Client: The target is a YdhG-like domain-containing protein with this sequence: MSRQEIDNFYLNLSEPNRGCMLSLRSILSNCHPDITQEWKYRLPFFYLKGKMFCYLWMDKKTTHPYIGFTDGGQMEHPSLIQGDRKRMKILLIDPNNDIPLNLLKKVLNEALALRS

The starting nanobody, numbered sequentially rather than by an antibody scheme, is: EVQLLESGGGLVQPGGSLRLSCAASGFTVGDYDMSWVRQAPGKGPEWVSGIHPDIPPSYYADSVQGRFTISRDNSKNTLYLQMNSLRAEDTAVYYCARNVDDDDDDSDENVRYDSRGQGTLVTVSS

Predicted complex (target, then binder):
Amino acid sequence: MSRQEIDNFYLNLSEPNRGCMLSLRSILSNCHPDITQEWKYRLPFFYLKGKMFCYLWMDKKTTHPYIGFTDGGQMEHPSLIQGDRKRMKILLIDPNNDIPLNLLKKVLNEALALRS
Amino acid sequence: EVQLLESGGGLVQPGGSLRLSCAASGFTVGDYDMSWVRQAPGKGPEWVSGIHPDIPPSYYADSVQGRFTISRDNSKNTLYLQMNSLRAEDTAVYYCARNVDDDDDDSDENVRYDSRGQGTLVTVSS
């Protein structure tokens, strides 16, 4: 049920977003052993120990993938964008380039440390 | 005091359109996860649509996807539901609701509400 909806989200994306999002799915799913994949707000969410941690979506202006961080308001990394959001921040990923793994790992480690 | 007041319901023919409004007071609608819920005669409540302050896609029950559009106007502290291509099965009392902010909720369709209005009746009939 929820897993089928999650899989269909990724399968229905067009390139270059599909390859990028599948790679992000793998990185996020494996960044901590207590991460679970969930279907929330009709999009793919990642929960850490049963609580919302981050999600994947596409930016309306650029159509680029991004990671939304639930604890964004407590995070300081300069690559995170709040915009009009009240509590969350996002990290934009250009799907035409390699995923910036060093940047992503730094941001993920900050988010994970807030949940220690 | 939190208050929600729905309006804009009425009688419409199948295929028609209506726009519902929900005027909020006592809180800022743009700060909360908000929903439209409906209750058909003799049935339990059915979640219809939601809008989150930080997560940009509005989200919808499968039964209304593509026909209904949720929106809000923060300057008027008002939530809207644009209903197009209405069908007889859309007949119900429609409520707007403020969701409980519970990070552990598994499904949008099972959300809990801490506030809702008195509702506005939509009747789709030829």
């Amino acid at each position: 049920m929820s897993r089928q909806e999650i899989d269909n989200f990724y399968l229905n994306l067009s390139e270059p977003n599909r390859g990028c999002m599948l790679s992000l799915r793998s990185i996020l799913s494996n960044c901590h052993p207590d991460i679970t994949q969930e279907w929330k707000y009709r999009l793919p969410f990642f929960y850490l120990k049963g609580k919302m941690f981050c999600y994947l979506w596409m930016d309306k202006k650029t159509t680029h993938p991004y990671i939304g961080f639930t604890d964004g308001g407590q995070m300081e990394h300069p690559s995170l964008i709040q915009g009009d959001r009240k509590r969350m921040k996002i990290l934009l990923i250009d799907p035409n380039n390699d995923i910036p793994l060093n940047l992503l790992k730094k941001v993920l480690n900050e988010a994970l440390a807030l949940r220690s | 005091e939190v208050q929600l007041l729905e309006s804009g319901g009425g009688l419409v023919q199948p295929g028609g359109s209506l726009r519902l409004s929900c005027a909020a007071s006592g809180f800022t609608v743009g700060d909360y996860d908000m929903s439209w819920v409906r209750q058909a005669p003799g049935k339990g409540p059915e979640w219809v649509s939601g809008i989150h302050p930080d997560i940009p896609p509005s989200y919808y029950a499968d039964s209304v996807q593509g026909r209904f559009t949720i929106s809000r106007d923060n300057s008027k502290n008002t939530l809207y539901l644009q209903m197009n291509s209405l069908r007889a099965e859309d007949t119900a009392v429609y409520y707007c609701a403020r969701n409980v902010d519970d990070d552990d909720d598994d499904s949008d369709e099972n959300v809990r509400y801490d506030s809702r209005g008195q509702g506005t009746l939509v009747t789709v009939s030829s």

Where does it sit?

Consultant: Every structure and binding effect described here is a computed prediction, not a measurement. The site spans several target strands and two positively charged loops, one carrying Tyr41 and Arg42, the other running from Arg85 to Met88.

In the nanobody's CDR2, Asp54 hydrogen bonds to the backbone of that second loop, while Ile55 rests against target Tyr41, Phe45, Tyr55 and Met88. Asp31 in CDR1 forms a salt bridge with target Lys86. The very acidic CDR3 reaches the backbone of target Tyr41 and Arg42 through Asp108.

Client: What does p.Pro56Asp + p.Val111Gln do to the nanobody?

Consultant: Predicted binding is improved, and this mutant becomes the working design. Pro56 in CDR2 only grazes target Tyr55, Trp57 and Tyr66, whereas Asp56 hydrogen bonds to Tyr66 and forms a salt bridge with target Arg85. In CDR3, Val111 has no lasting contact, and Gln111 lightly touches target Lys40 and Tyr41. Binder Asp33 loses its hydrogen bond to Tyr41. Either mutation, or both, could supply the gain.

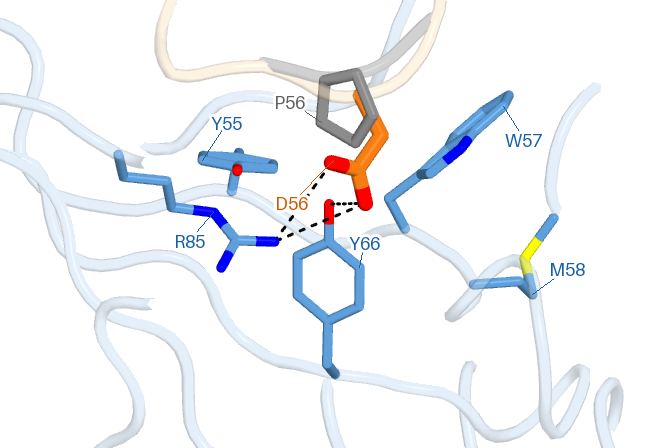
The p.Pro56Asp mutation near target Tyr55, Trp57, Tyr66 and Arg85, with the old side chain gray, the new one orange and target residues blue. Throughout, dashed lines are the polar contacts of just the one model drawn; the text follows the consensus of the predictions, so the two can differ.

Client: And p.Asp54Phe in that design?

Consultant: It greatly reduces predicted binding. Asp54 hydrogen bonds to the backbone of target Lys86, Arg87 and Met88, and its own backbone bonds to Arg85. Phe54 lies against Arg87 and Met88 but makes none of those bonds. Binder His52 gains a hydrogen bond to target Tyr41, yet that apparently cannot make up for an aromatic ring where the loop offers polar partners.

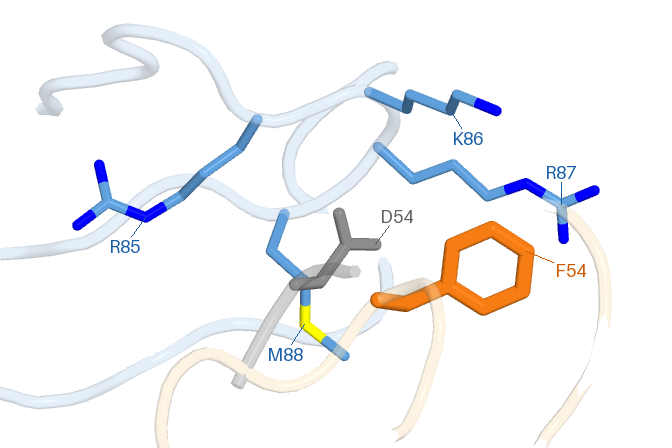
The p.Asp54Phe mutation beside target Arg85, Lys86, Arg87 and Met88.

Client: What about p.Asp54Gln?

Consultant: Predicted binding is reduced. Gln54 keeps the hydrogen bonds to the target loop, although its packing shifts from Lys86 to Arg87. Glutamine is longer than aspartate and neutral, so the likely cost is a poorer fit, the loss of negative charge beside a basic loop, or both.

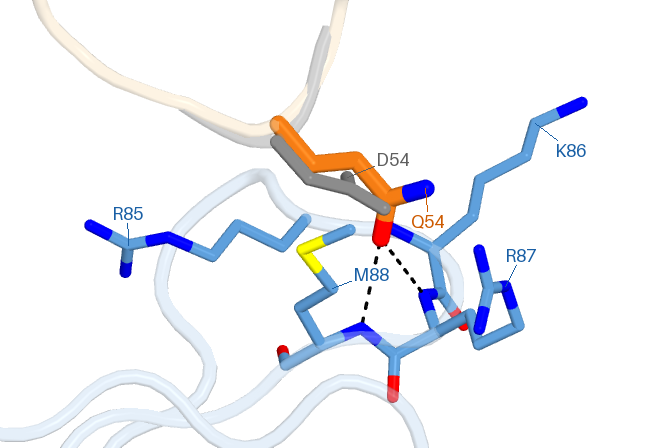
The p.Asp54Gln mutation with the target loop from Arg85 to Met88.

Client: How does p.Asp54Leu fare?

Consultant: Predicted binding is sharply reduced, so Asp54 stays. Leu54 rests only against target Arg87, and the hydrogen bonds to the loop disappear. Binder Asp31 also loses its salt bridge with target Lys86, and binder Asp108 its bond to the backbone of target Tyr41. Leucine branches much as aspartate does, which suggests that shape without polarity is insufficient here.

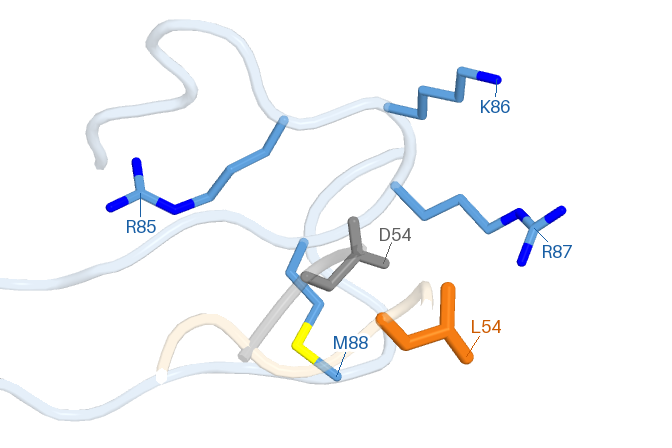
The p.Asp54Leu mutation next to target Arg85, Lys86, Arg87 and Met88.

Client: What happens with p.Asp56Met + p.Asp103Gln?

Consultant: The pair reduces predicted binding and is not kept. Met56 merely brushes target Tyr66 and Arg85, giving up the hydrogen bond and salt bridge of Asp56. In CDR3, Gln103 settles against target Met52, where Asp103 has only faint contact with Gly50, Lys51 and Met52. Both mutations remove negative charge near a basic surface, which may matter, but their effects cannot be separated.

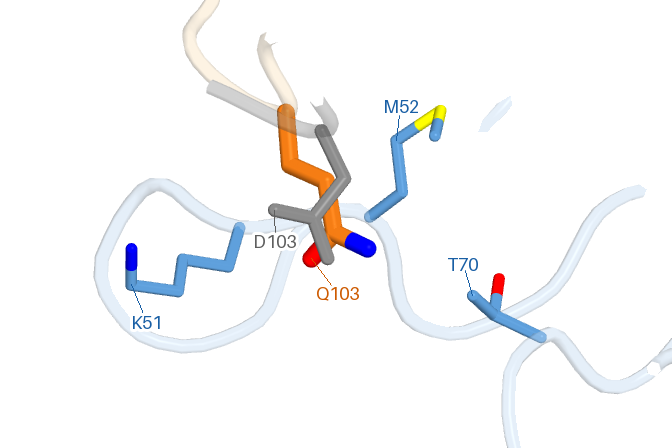
The p.Asp103Gln mutation near target Lys51, Met52 and Thr70.

Client: And p.Asp56Val + p.Asp105Ser?

Consultant: Predicted binding is improved, making this the working design. Val56 also gives up the polar contacts of Asp56, and only skims target Leu43, Trp57 and Tyr66, so those bonds are dispensable in this combination. In CDR3, Asp105 sits close to the like charge of target Glu38. Neutral Ser105 instead hydrogen bonds to target Lys40, with backbone bonds to Lys40 and Tyr47.

Nearby, binder Asp102, Asp103 and Asp104 gain contacts with target Arg87, Lys40 and Lys51, respectively. Relief of repulsion plausibly helps CDR3 settle, though neither mutation is tested alone.

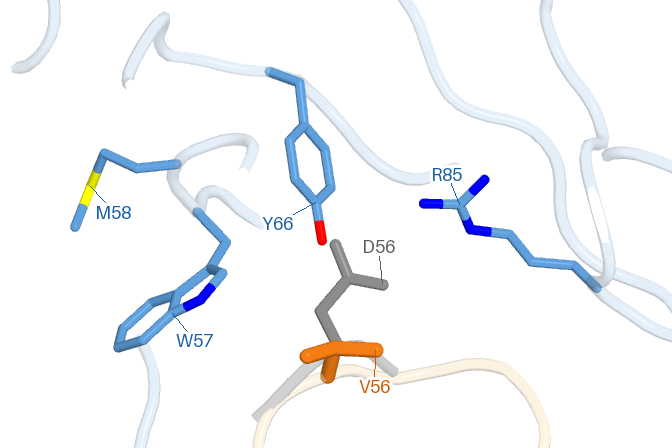
The p.Asp56Val mutation among target Trp57, Met58, Tyr66 and Arg85.

Client: What does p.Asp106Thr do?

Consultant: It improves predicted binding and is carried forward. Asp106 presses against target Glu38, acid against acid. Thr106 keeps that contact without the charge and also lies against target Tyr47, so less repulsion and added packing probably explain the gain. Neighboring contacts rearrange: binder Asp101 replaces Asp102 in the salt bridge with target Arg87, and binder Asp103 pairs with target Lys51 while losing its backbone bond to Lys40.

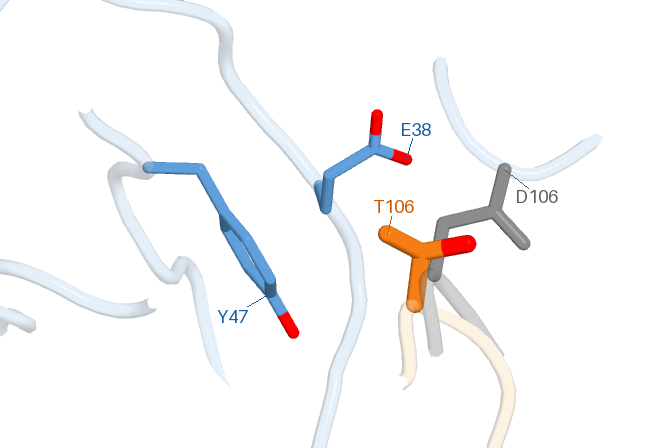
The p.Asp106Thr mutation beside target Glu38 and Tyr47.

Client: How about p.Asp104Thr?

Consultant: Predicted binding is essentially unchanged, and the working design stays as it is. Asp104 only grazes target Tyr47 and Gly50, and Thr104 does likewise, adding a light touch on Lys51. Binder Pro57 loses its packing against target Trp57. Neither side chain at 104 seems to engage the target much.

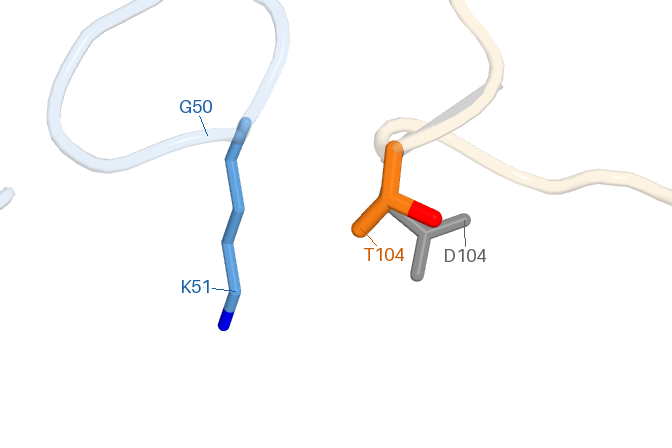
The p.Asp104Thr mutation near target Gly50 and Lys51.

Client: And p.Ser58Thr + p.Asp104Thr?

Consultant: Together they improve predicted binding, and both enter the working design. Thr104 makes the same faint contacts as before, and neither serine nor threonine at CDR2 position 58 touches the target steadily. Since p.Asp104Thr alone makes little difference, Thr58 appears to be needed for the gain, by itself or with Thr104. The contacts do not explain why.

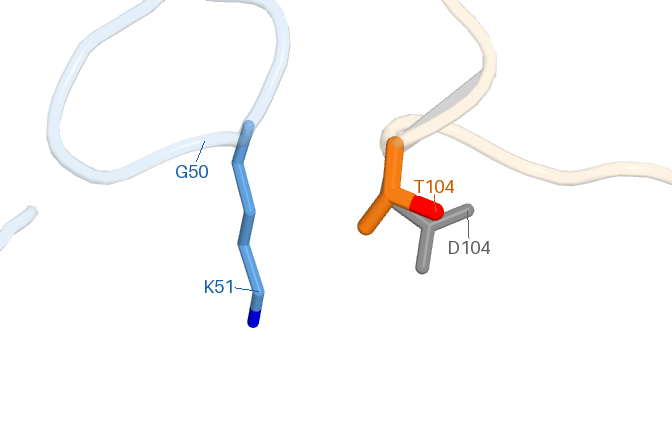
The p.Asp104Thr mutation in the double mutant, with target Gly50 and Lys51.

Client: What is the effect of p.Asp54Asn?

Consultant: Predicted binding is reduced. Asn54 still hydrogen bonds to the backbone of target Lys86, Arg87 and Met88, but loses the backbone bond and packing with Arg85, leaning on Arg87 instead. Asparagine is nearly the size of aspartate, so this suggests that the negative charge itself helps. That fits the other mutants here, with neutral amides costing less than hydrophobic side chains.

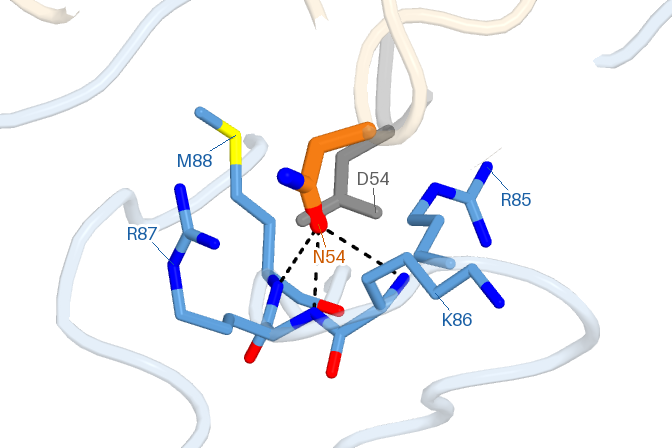
The p.Asp54Asn mutation against target Arg85, Lys86, Arg87 and Met88.

Client: What about p.Asp108Trp?

Consultant: There is a large reduction in predicted binding. Asp108 forms a salt bridge with target Lys40 and hydrogen bonds to the backbone of Tyr41 and Arg42. Trp108 retains only packing against Lys40. Backbone bonds from binder Ser107 to target Lys40 and from binder Asp54 to target Arg85 also go. A small carboxylate can serve both lysine and backbone, which a bulky indole presumably cannot.

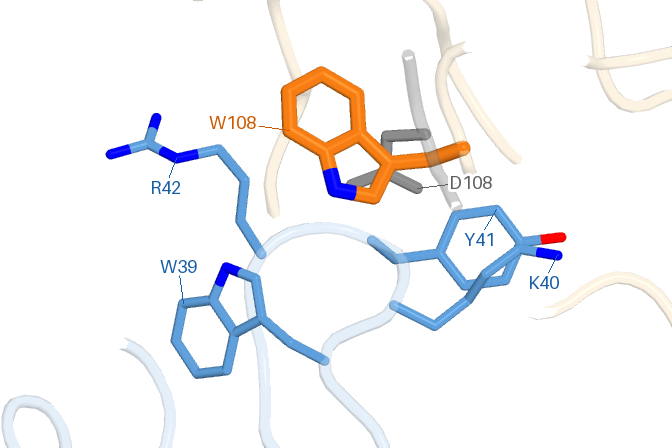
The p.Asp108Trp mutation beside target Trp39, Lys40, Tyr41 and Arg42.

Client: How does p.Thr104Gly + p.Gln111Ile compare with the working design?

Consultant: Its predicted binding is greatly reduced. Gln111 by now hydrogen bonds to target Lys40, whereas Ile111 finds no stable contact. Gly104, like Thr104, only skims the surface around target Tyr47 and Gly50. Binder Ser107 loses its backbone bond to Lys40, and binder Asp103 its packing against target Met52. Lost bonds to the lysine and a more flexible CDR3 could both contribute.

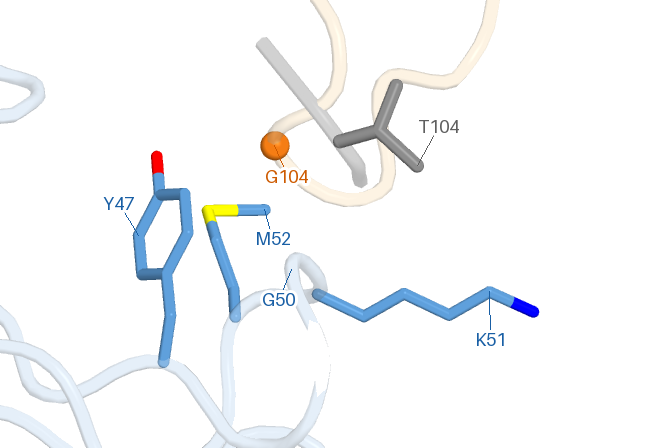
The p.Thr104Gly mutation near target Tyr47, Gly50, Lys51 and Met52.

Client: And p.Pro57Val + p.Glu109Asp?

Consultant: Predicted binding is reduced. Val57 lies against target Trp57, as Pro57 does. In CDR3, Glu109 forms a salt bridge with target Arg42, but Asp109 makes no lasting contact. The shorter acid may simply fail to reach, although losing proline's rigidity in CDR2 could also matter.

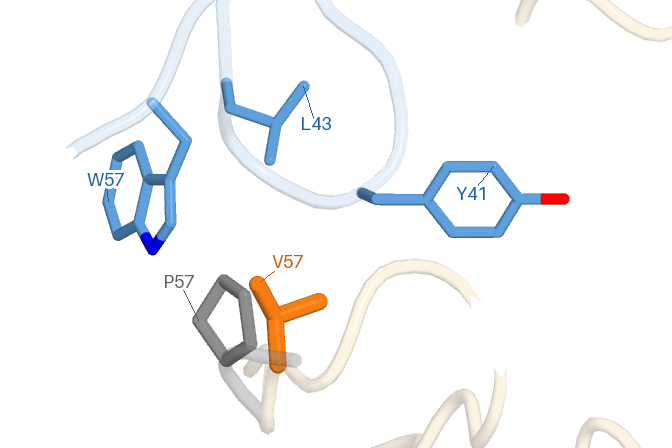
The p.Pro57Val mutation with target Tyr41, Leu43 and Trp57.

Client: What does p.Val56Ile + p.Asp103Lys give?

Consultant: It leaves predicted binding about unchanged and is not adopted. Ile56 rests against target Arg85, which Val56 only brushes. Lys103 keeps the packing against target Lys51 and the backbone-to-backbone bond with Met52, but loses packing against Met52 and puts a positive charge near target Arg87. A gain and a loss may cancel, or both mutations may matter little.

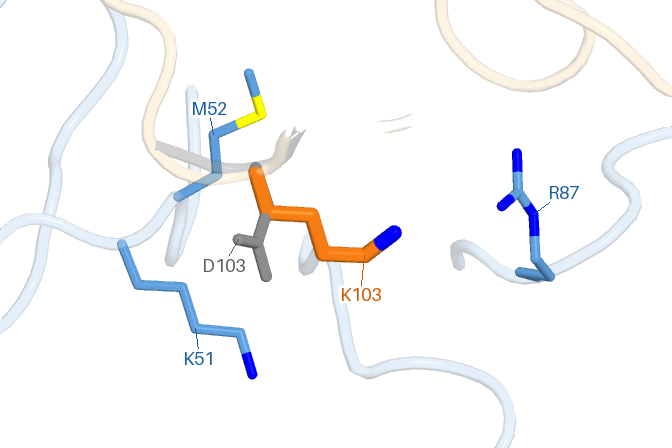
The p.Asp103Lys mutation near target Lys51, Met52 and Arg87.

Client: What happens with p.Asp103Phe + p.Ser105Phe?

Consultant: Predicted binding is strongly reduced. Phe103 lies against target Met52, Thr70, Arg87 and Met88, but lacks the backbone bond that Asp103 makes with Met52. Phe105 trades the hydrogen bonds of Ser105 to target Lys40 and Tyr47 for glancing contacts. Farther away, binder His52 loses its contact with target Tyr41, and binder Tyr59 and Tyr60 lose theirs with target Arg42. One or both rings may be shifting the whole nanobody.

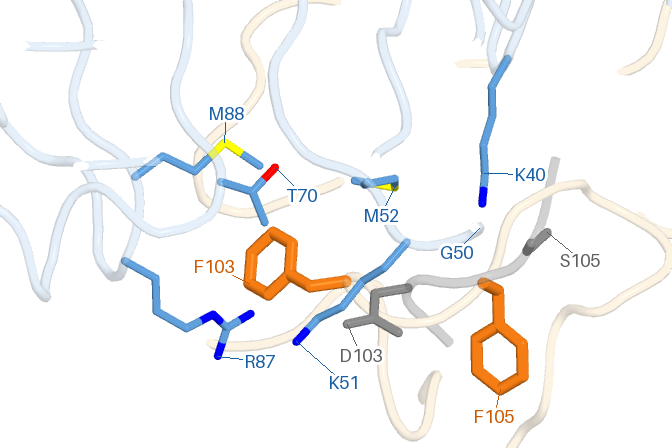
The p.Asp103Phe + p.Ser105Phe mutations among target Lys40, Met52, Thr70, Arg87 and Met88.

Client: And p.Asp33Ser + p.Ile55Pro?

Consultant: Predicted binding is greatly reduced, and the mutant cannot be placed reliably on the target, so its contacts are unknown. In the working design, Asp33 only grazes target Tyr41, while Ile55 nestles among Tyr41, Phe45, Tyr55 and Met88. Proline could remove that hydrophobic packing and distort CDR2, but a contribution from Ser33 cannot be excluded.

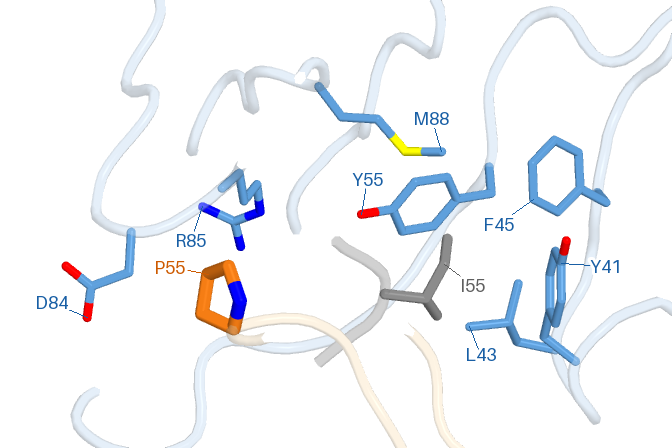
The p.Ile55Pro mutation laid onto the working design's pose, near target Tyr41, Phe45, Tyr55 and Met88.

Client: Which design comes out best overall?

Consultant: Relative to the start, it carries p.Pro56Val + p.Ser58Thr + p.Asp104Thr + p.Asp105Ser + p.Asp106Thr + p.Val111Gln. Its predicted binding is greatly improved, and its interface is modelled with confidence.

Its sequence is: EVQLLESGGGLVQPGGSLRLSCAASGFTVGDYDMSWVRQAPGKGPEWVSGIHPDIVPTYYADSVQGRFTISRDNSKNTLYLQMNSLRAEDTAVYYCARNVDDDTSTSDENQRYDSRGQGTLVTVSS

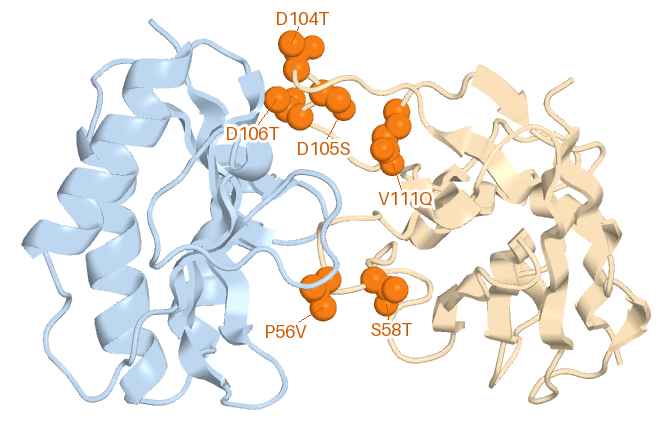
The whole final complex, with the target pale blue, the nanobody pale orange and side chains that differ from the start as orange spheres.

Client: So what does this target want from a binder?

Consultant: The predictions favor a short acid at each basic loop: binder Asp54 against target Arg85 to Met88, and binder Asp108 against target Lys40 to Arg42. Hydrophobic Ile55 of the binder covers the target's aromatic patch. Polar partners for target Lys40, namely Ser105 and Gln111, and an acid long enough to reach target Arg42, Glu109, also appear favored, though the evidence for these and Ile55 comes from paired mutations. Near target Glu38, small neutral hydroxyl side chains suit binder positions 105 and 106. Binder positions 56 and 103 seem more permissive, and Thr58 appears to help without steady contact.

The predictions argue against acids beside target Glu38, neutral or especially hydrophobic replacements for binder Asp54, and bulky rings that displace the hydrogen bonds of CDR3.